The target is an MmcQ/YjbR family DNA-binding protein.

Target sequence: MDGQELQKIARDHTADLPGTDQERRFDPDWELHKVGGKVFMLMTDMPGRPVVILKADPDDATALREQYADITPGYHMNKRHWITVEAGDTVDGNLVKDLVTDSYRLVVGGLPKSKQPVDPQTYHRHA

Starting nanobody (VHH), numbered sequentially along the chain: AVQLQASGGGFVQPGGSLRLSCAASGFTSSYYLMGWFRQAPGKEREFVSAINWNGGLTFYADSVKGRFTISRDNSKNTVYLQMNSLRAEDTATYYCAASYFLFSIHPEHYSYWGQGTQVTVSS

Predicted structure:
């Protein structure tokens, strides 16, 4: 999967997640996706490499990096709580969607209940 | 309502084998992570293994890698844990659980839990 396809899949999937909004920053160029004012996904180029940056709990992040060559520590984010998904052969479109949904669910779970657009315990992706 | 039923526990000597089963009902699809946790008396519940919805991703705690194999039959809504080369430290109540996460070792991310099945490994 190439980097443009990676980011397109992640962006398109995020459009289906309730209560999300997008913010663009410059210097460097960052695409931020938020729920309840909190970032759950970032997209940028790691010099010449389009990437998707997602939240994960530290132990889960470690396990993901051990299993997938295309998952690396968070670029410009807390490396314990964030992962970077890179273009390559170990991550496919369904895995990208699942990782985005997991990050969204984690961030929603950290919001005050009144700000949660879904129940983070029962919200799930439909195949 | 979602229900998970674990079975297949028993008494076995060190080096022996057991196969645990977890039958799920009440889900509207097979799109969920299924995990096994275990708890020995006086200890915290610990992650053992998990398998994603299509069986394409499997996860194991370091303490069981190479000895345990998780598998899934979605036509039966059942997950299996084949436990080989069992050791005394594998003695515990084993719980199956389900989650909508892709993967997690954290019990609090699992929304549905089965009743335990006892595994006892003793000489």
């Amino acid at each position: 999967m190439d980097g443009q396809e990676l980011q397109k899949i992640a962006r398109d999937h995020t459009a289906d997640l309730p209560g999300t909004d997008q913010e663009r920053r410059f210097d460097p160029d960052w695409e931020l996706h938020k729920v309840g004012g909190k970032v759950f996904m970032l997209m940028t180029d790691m010099p010449g490499r389009p990437v998707v940056i997602l939240k994960a709990d530290p132990d889960d992040a470690t396990a993901l990096r051990e299993q997938y060559a295309d998952i690396t520590p968070g670029y410009h984010m807390n490396k314990r709580h964030w992962i970077t998904v890179e273009a390559g052969d170990t991550v496919d479109g369904n895995l990208v969607k699942d990782l985005v949904t997991d990050s969204y669910r984690l961030v929603v779970g950290g919001l005050p209940k009144s700000k949660q657009p879904v129940d983070p315990q029962t919200y799930h992706r439909h195949a | 309502a979602v229900q998970l039923q674990a079975s297949g526990g028993g008494f076995v000597q060190p080096g022996g084998s057991l196969r645990l089963s977890c039958a799920a009902s009440g889900f509207t699809s097979s799109y969920y992570l299924m995990g096994w946790f275990r708890q020995a008396p006086g200890k915290e519940r610990e992650f053992v293994s998990a398998i994603n919805w299509n069986g394409g991703l499997t996860f194991y705690a370091d303490s069981v890698k190479g000895r345990f194999t998780i598998s899934r039959d979605n036509s039966k809504n059942t997950v299996y844990l084949q436990m080989n080369s069992l050791r005394a430290e594998d003695t515990a109540t084993y719980y199956c659980a389900a989650s909508y996460f892709l993967f997690s070792i954290h019990p609090e991310h699992y929304s549905y839990w089965g009743q335990g099945t006892q595994v006892t490994v003793s000489s």

Every structure described here, and every gain or loss in binding, is a computational estimate rather than a measurement.

## Variant 1: L57I/Y100E

L57I/Y100E is a poorer predicted binder than the starting design, which remains the template. In the template, binder L57 in CDR2 rests against target Y68, while binder Y100 in CDR3 lies against target T122 and H124 and makes a backbone hydrogen bond to target R105. Neither new side chain can be placed reliably. Glutamate probably lacks the broad packing surface of the tyrosine ring, but the two edits cannot be judged separately.

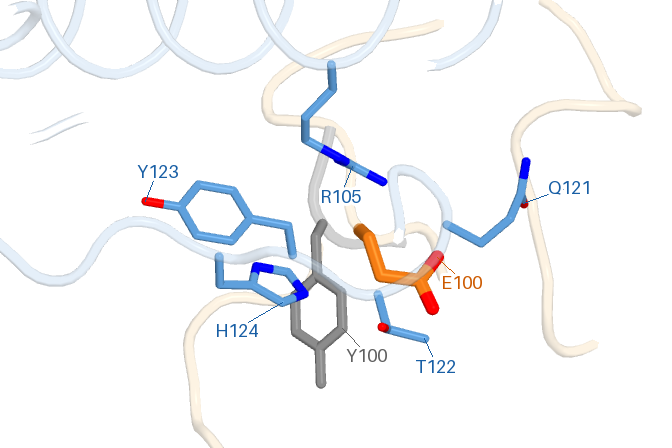
Y100E near target R105, Q121, T122, Y123 and H124, with the old side chain in gray, the new one in orange and target residues in blue. Here and below, any dashes link polar atoms that lie close in one sampled model; the discussion ignores those that don't recur across predictions.

## Variant 2: Y31I

Y31I is expected to reduce affinity and is not kept. In CDR1 of the template, Y31 hydrogen bonds to target D98 and R125 and leans on target R125 and A127. Where the isoleucine would sit is uncertain, but it has neither a hydroxyl nor a ring, so losing those interactions is a plausible cause.

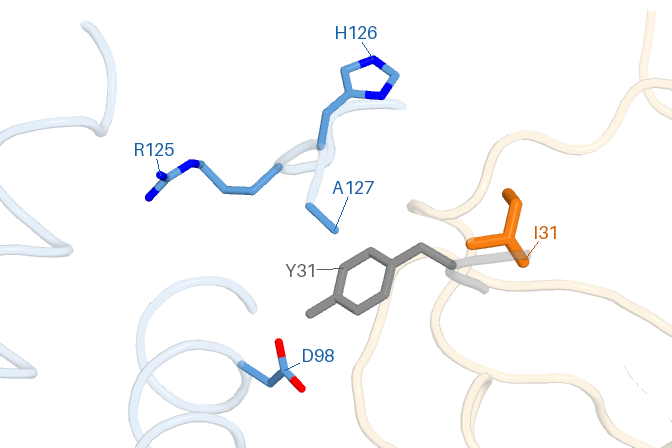
Y31I beside target D98, R125, H126 and A127.

## Variant 3: Y31D/S104Y

The predicted effect of Y31D/S104Y is negative, so the template stands. The modelling gives no dependable contacts for either new residue. Aspartate at binder position 31 could bring a negative charge close to target D98. In CDR3, binder S104 hydrogen bonds to target D60, and tyrosine would hold its hydroxyl much farther from the backbone. Either change could account for the loss.

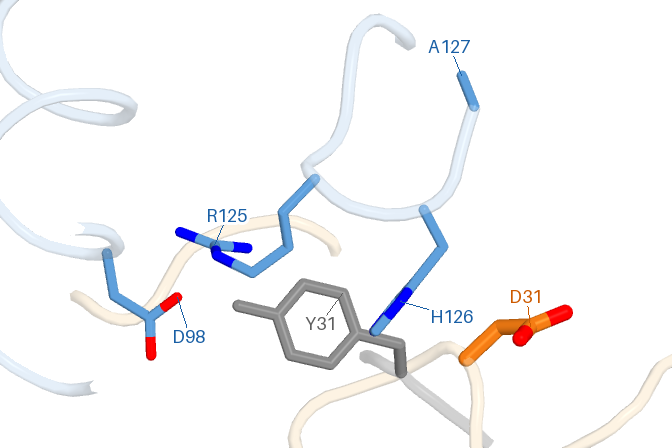
Y31D with target D98, R125, H126 and A127.

## Variant 4: Y31W/H106R

Y31W/H106R is predicted to destabilize the complex and is dropped. Tryptophan keeps binder position 31 aromatic, but is bulkier and lacks the tyrosine hydroxyl. Binder H106 in CDR3 sits against target D57, where an arginine might look attractive on charge alone. With no trustworthy geometry for either replacement, the contacts do not reveal which edit is responsible.

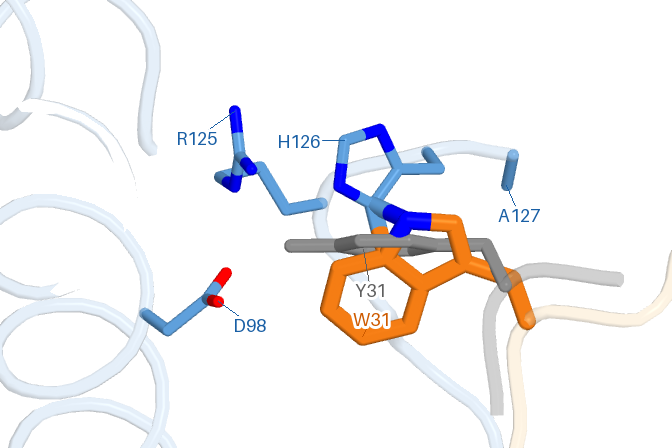
Y31W alongside target D98, R125, H126 and A127.

## Variant 5: L102R

L102R gives a poorer predicted binder, and the leucine stays. Binder L102 in CDR3 nestles against L95, D98 and L99 on a target helix, with a backbone hydrogen bond to target D102. The arginine has no well-defined placement. Despite the acidic residues nearby, this spot probably favors a nonpolar side chain that can cover the target's leucines.

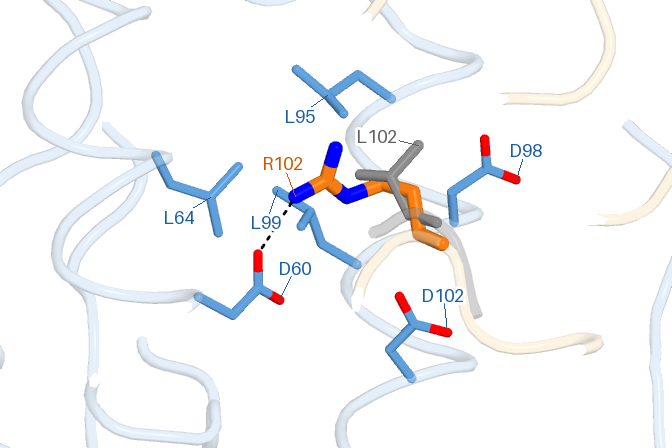
L102R among target D60, L64, L95, D98, L99 and D102.

## Variant 6: L57D

L57D is expected to enhance affinity greatly, and this variant becomes the template. The binder's leucine only rests against target Y68, whereas the aspartate keeps that contact and adds a hydrogen bond to it. A tyrosine offers a polar hydroxyl as well as a ring, which may explain why a short polar partner suits it.

Other contacts shift too. Binder W53 in CDR2 now touches and hydrogen bonds to target D98, while binder L102 loses its contact with that residue. Binder E108 also comes near the like-charged target D57. Part of the gain may therefore come from how CDR2 as a whole settles onto the target.

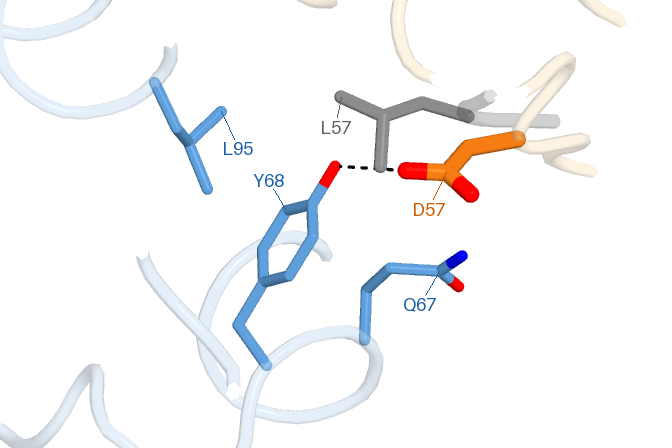
Binder L57D next to target Q67, Y68 and L95.

## Variant 7: S104G

S104G is predicted to destabilize the complex severely and is not carried forward. Glycine removes the side chain of binder S104, a hydrogen bond partner of target D60, and makes the CDR3 backbone more flexible. No reliable arrangement emerges for the variant, but the size of the loss suggests that this small hydroxyl helps anchor the loop.

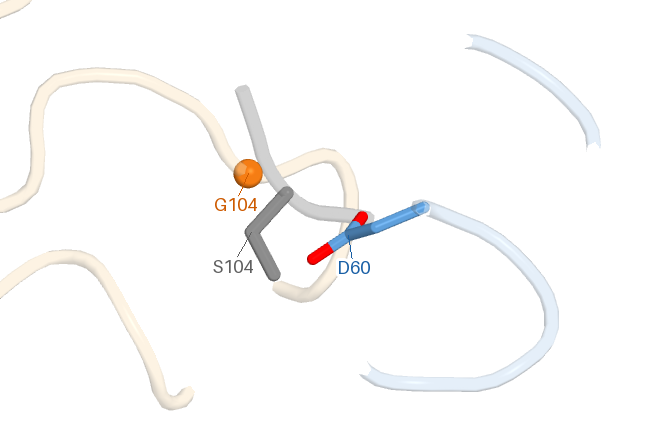
S104G and target D60.

## Variant 8: D57T/F101R

D57T/F101R is a much poorer predicted binder, leaving the template unchanged. Binder F101 in CDR3 lies across target D102, R105 and L106. An arginine there would replace a flat nonpolar ring with a positive charge beside target R105. Threonine at binder position 57 gives up the charge but could in principle still hydrogen bond to target Y68. Neither placement is certain, and this pair alone cannot apportion the loss.

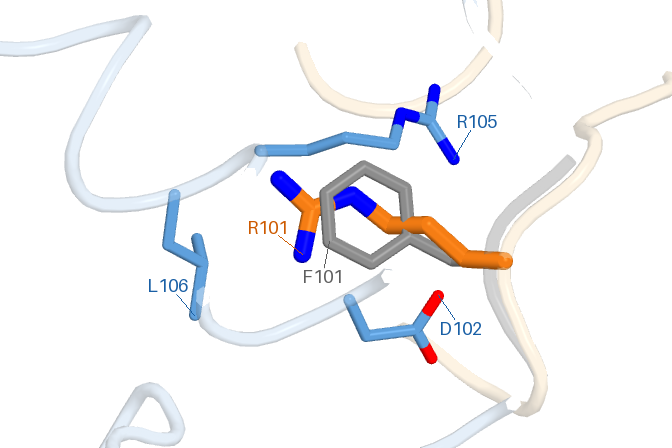
F101R, laid onto the template's pose, with target D102, R105 and L106.

## Variant 9: I105R/E108L

I105R/E108L has a strongly negative predicted effect, and neither CDR3 edit is kept. In the template, binder I105 contacts target D59 and makes a backbone hydrogen bond to target D60. Binder E108 makes a backbone hydrogen bond to target Q121 and sits near target D57. Adding a positive charge and removing a negative one beside this acidic patch looks favorable, so simple electrostatics does not explain the result. The loop's shape may suffer, though the new residues cannot be located with confidence.

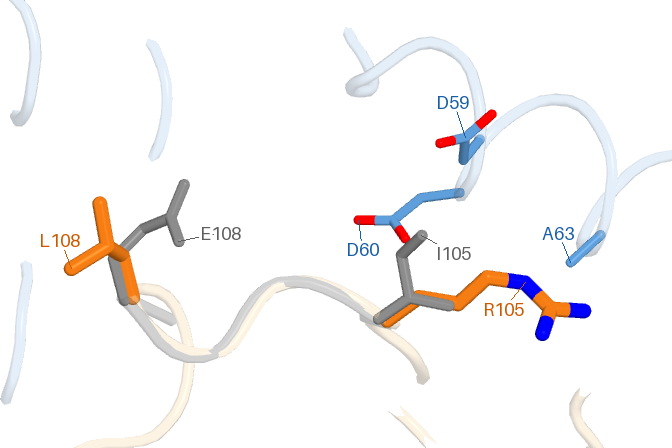
I105R/E108L, laid onto the template's pose, with target D59, D60 and A63.

## Variant 10: F101L/I105M

F101L/I105M is expected to reduce affinity sharply, so the template holds. Both binder positions stay hydrophobic, yet their new contacts are unresolved. Leucine may cover target D102, R105 and L106 less fully than a phenyl ring, and flexible methionine may fit against target D59 less well than branched isoleucine. Shape seems to matter for at least one of the two.

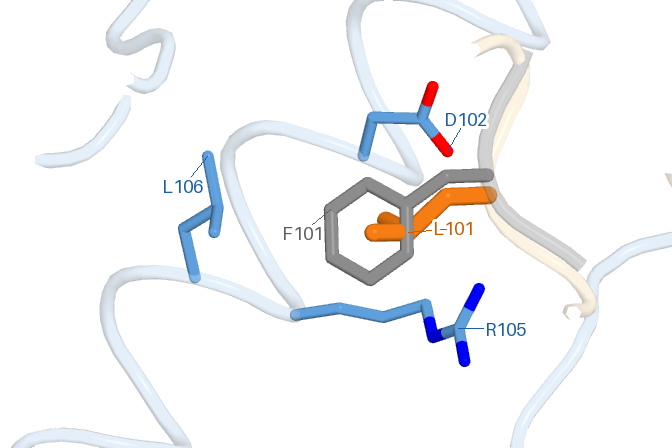
F101L facing target D102, R105 and L106.

## Variant 11: F101R

F101R alone is a far poorer predicted binder and is set aside. This edit is thus enough to produce a large loss like that of variant 8, without D57T. The arginine again has no settled position. The likely costs are the lost ring packing against target D102, R105 and L106, and repulsion from target R105.

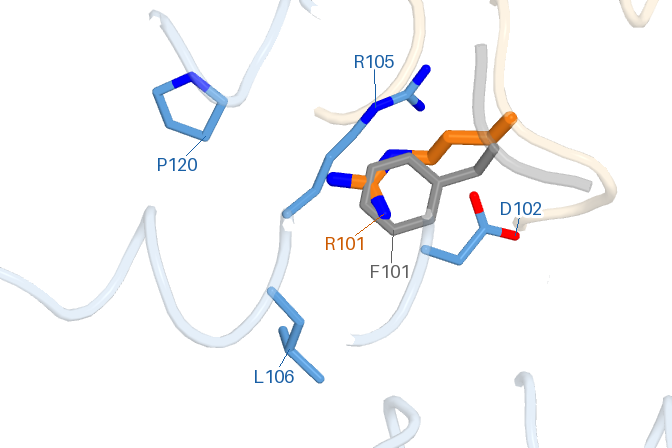
F101R with target D102, R105, L106 and P120.

## Variant 12: S111P

S111P is predicted to stabilize the complex and joins L57D in the template. Binder S111, late in CDR3, hydrogen bonds to the backbone and side chain of target Q121. Proline trades those bonds for packing against the same residue, and the close approach of binder E108 to the like-charged target D57 disappears. Proline also restricts the backbone, so a stiffer loop and less repulsion may outweigh the lost hydrogen bonds.

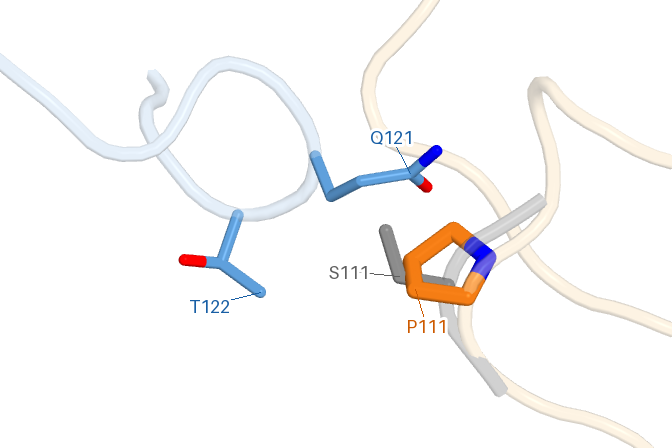
S111P beside target Q121 and T122.

## Variant 13: Y31N/D57T

Y31N/D57T is a better predicted binder, and both edits enter the template. Binder T57 retains the hydrogen bond to target Y68, while its packing moves from Y68 to target Q67. This suggests that the position needs a short hydrogen-bonding side chain more than a negative charge.

Binder Y31 has no persistent target contact in the outgoing template, unlike in the starting design, and N31 only grazes target A127. That may be why replacing the tyrosine is tolerated here, although the earlier variants that replace it fare worse. The gain cannot be assigned to either edit alone.

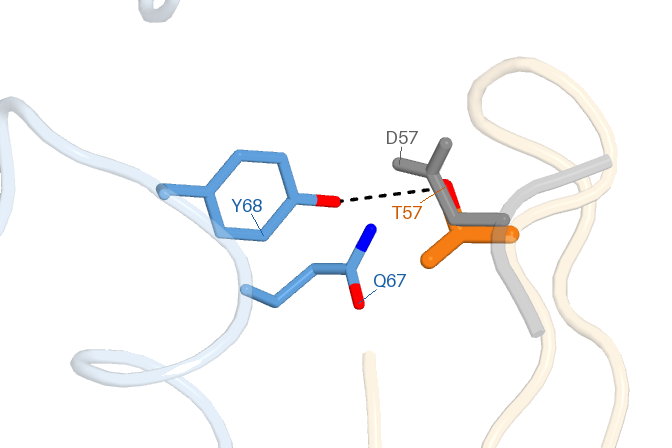
Binder D57T next to target Q67 and Y68.

## Variant 14: H106Y

The predicted effect of H106Y is strongly negative, so histidine is retained. Binder H106 contacts target D57, while the tyrosine reaches target D57, D59 and D60 and hydrogen bonds to the backbone of D59. These added contacts do not explain the loss. One possibility is that the larger ring shields the acidic side chains from water without adequately compensating them.

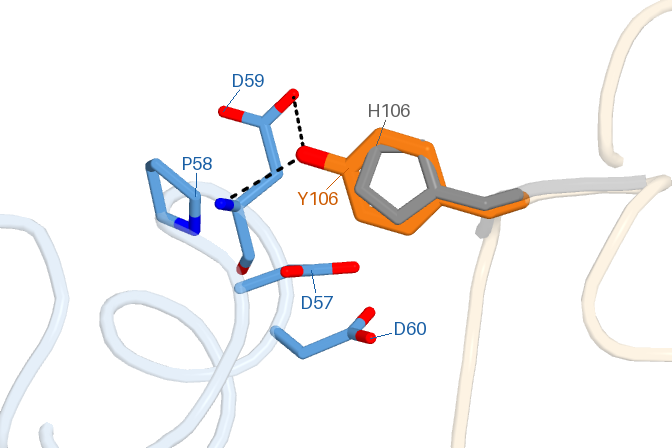
H106Y against target D57, P58, D59 and D60.

## Variant 15: L102D/S104H

L102D/S104H is predicted to destabilize the complex greatly and is discarded. Aspartate at binder position 102 would put a charge where leucine meets target L95 and L99, close to the acidic target D98 and D102. Histidine at binder position 104 may be too large to reproduce the serine's hydrogen bond to target D60. Both explanations are inferences, since neither residue is placed reliably and the edits come together.

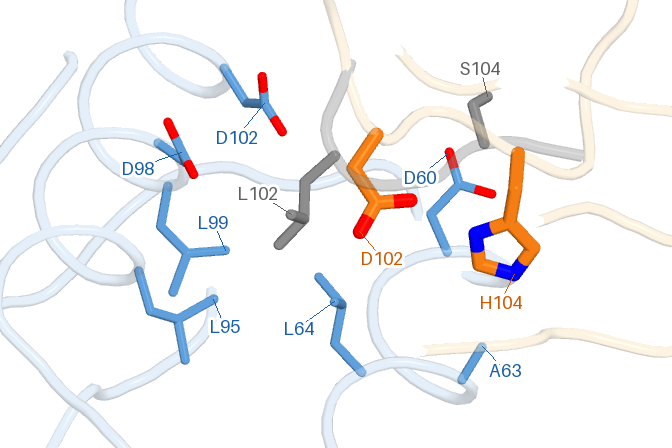
L102D/S104H, laid onto the template's pose, with target D60, A63, L64, L95, D98, L99 and D102.

## The final design and what the predictions favor

The best design overall is variant 13, which carries Y31N/L57T/S111P relative to the start and is a far better predicted binder than the starting nanobody.

Final sequence: AVQLQASGGGFVQPGGSLRLSCAASGFTSSNYLMGWFRQAPGKEREFVSAINWNGGTTFYADSVKGRFTISRDNSKNTVYLQMNSLRAEDTATYYCAASYFLFSIHPEHYPYWGQGTQVTVSS

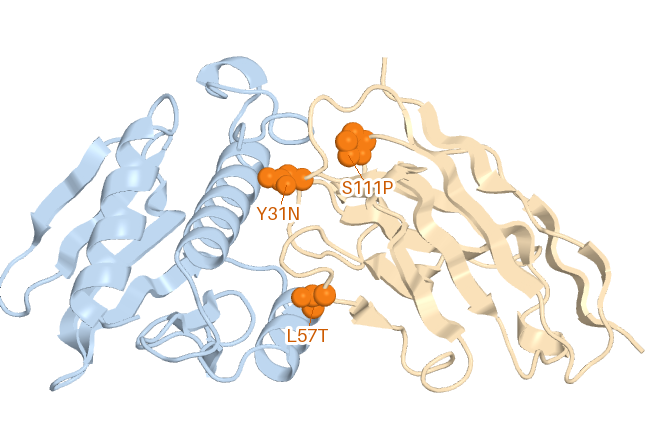
The whole final complex, with the target in pale blue, the binder in pale orange and the side chains that differ from the start as orange spheres.

The predictions favor an interface carried mainly by CDR3. Its nonpolar part uses aromatic F101 against target D102, R105 and L106, and aliphatic L102 against target L95 and L99. Binder Y100 covers target T122 and H124, and binder F103, which is never varied, meets target D60 and A63. Along the target's acidic stretch from D57 to D60, the favored binder residues are a small hydroxyl-bearing S104, branched I105 and compact H106, with the unvaried H109 hydrogen bonding to target D57. Proline is preferred over serine at binder position 111, beside target Q121.

In CDR2, the predictions favor a short polar side chain at position 57, aspartate or threonine, that hydrogen bonds to target Y68, with binder W53 engaging target D98. Binder position 31 contributes little to the final interface.

They disfavor arginine at binder position 101 or 102, glycine at 104 and tyrosine at 106. Bulky residues at 104 also look risky, though they appear only in paired edits. Although the site is rich in aspartates, every variant that adds an arginine is a poorer predicted binder, so preserving the fit of CDR3 looks more promising than adding opposite charge.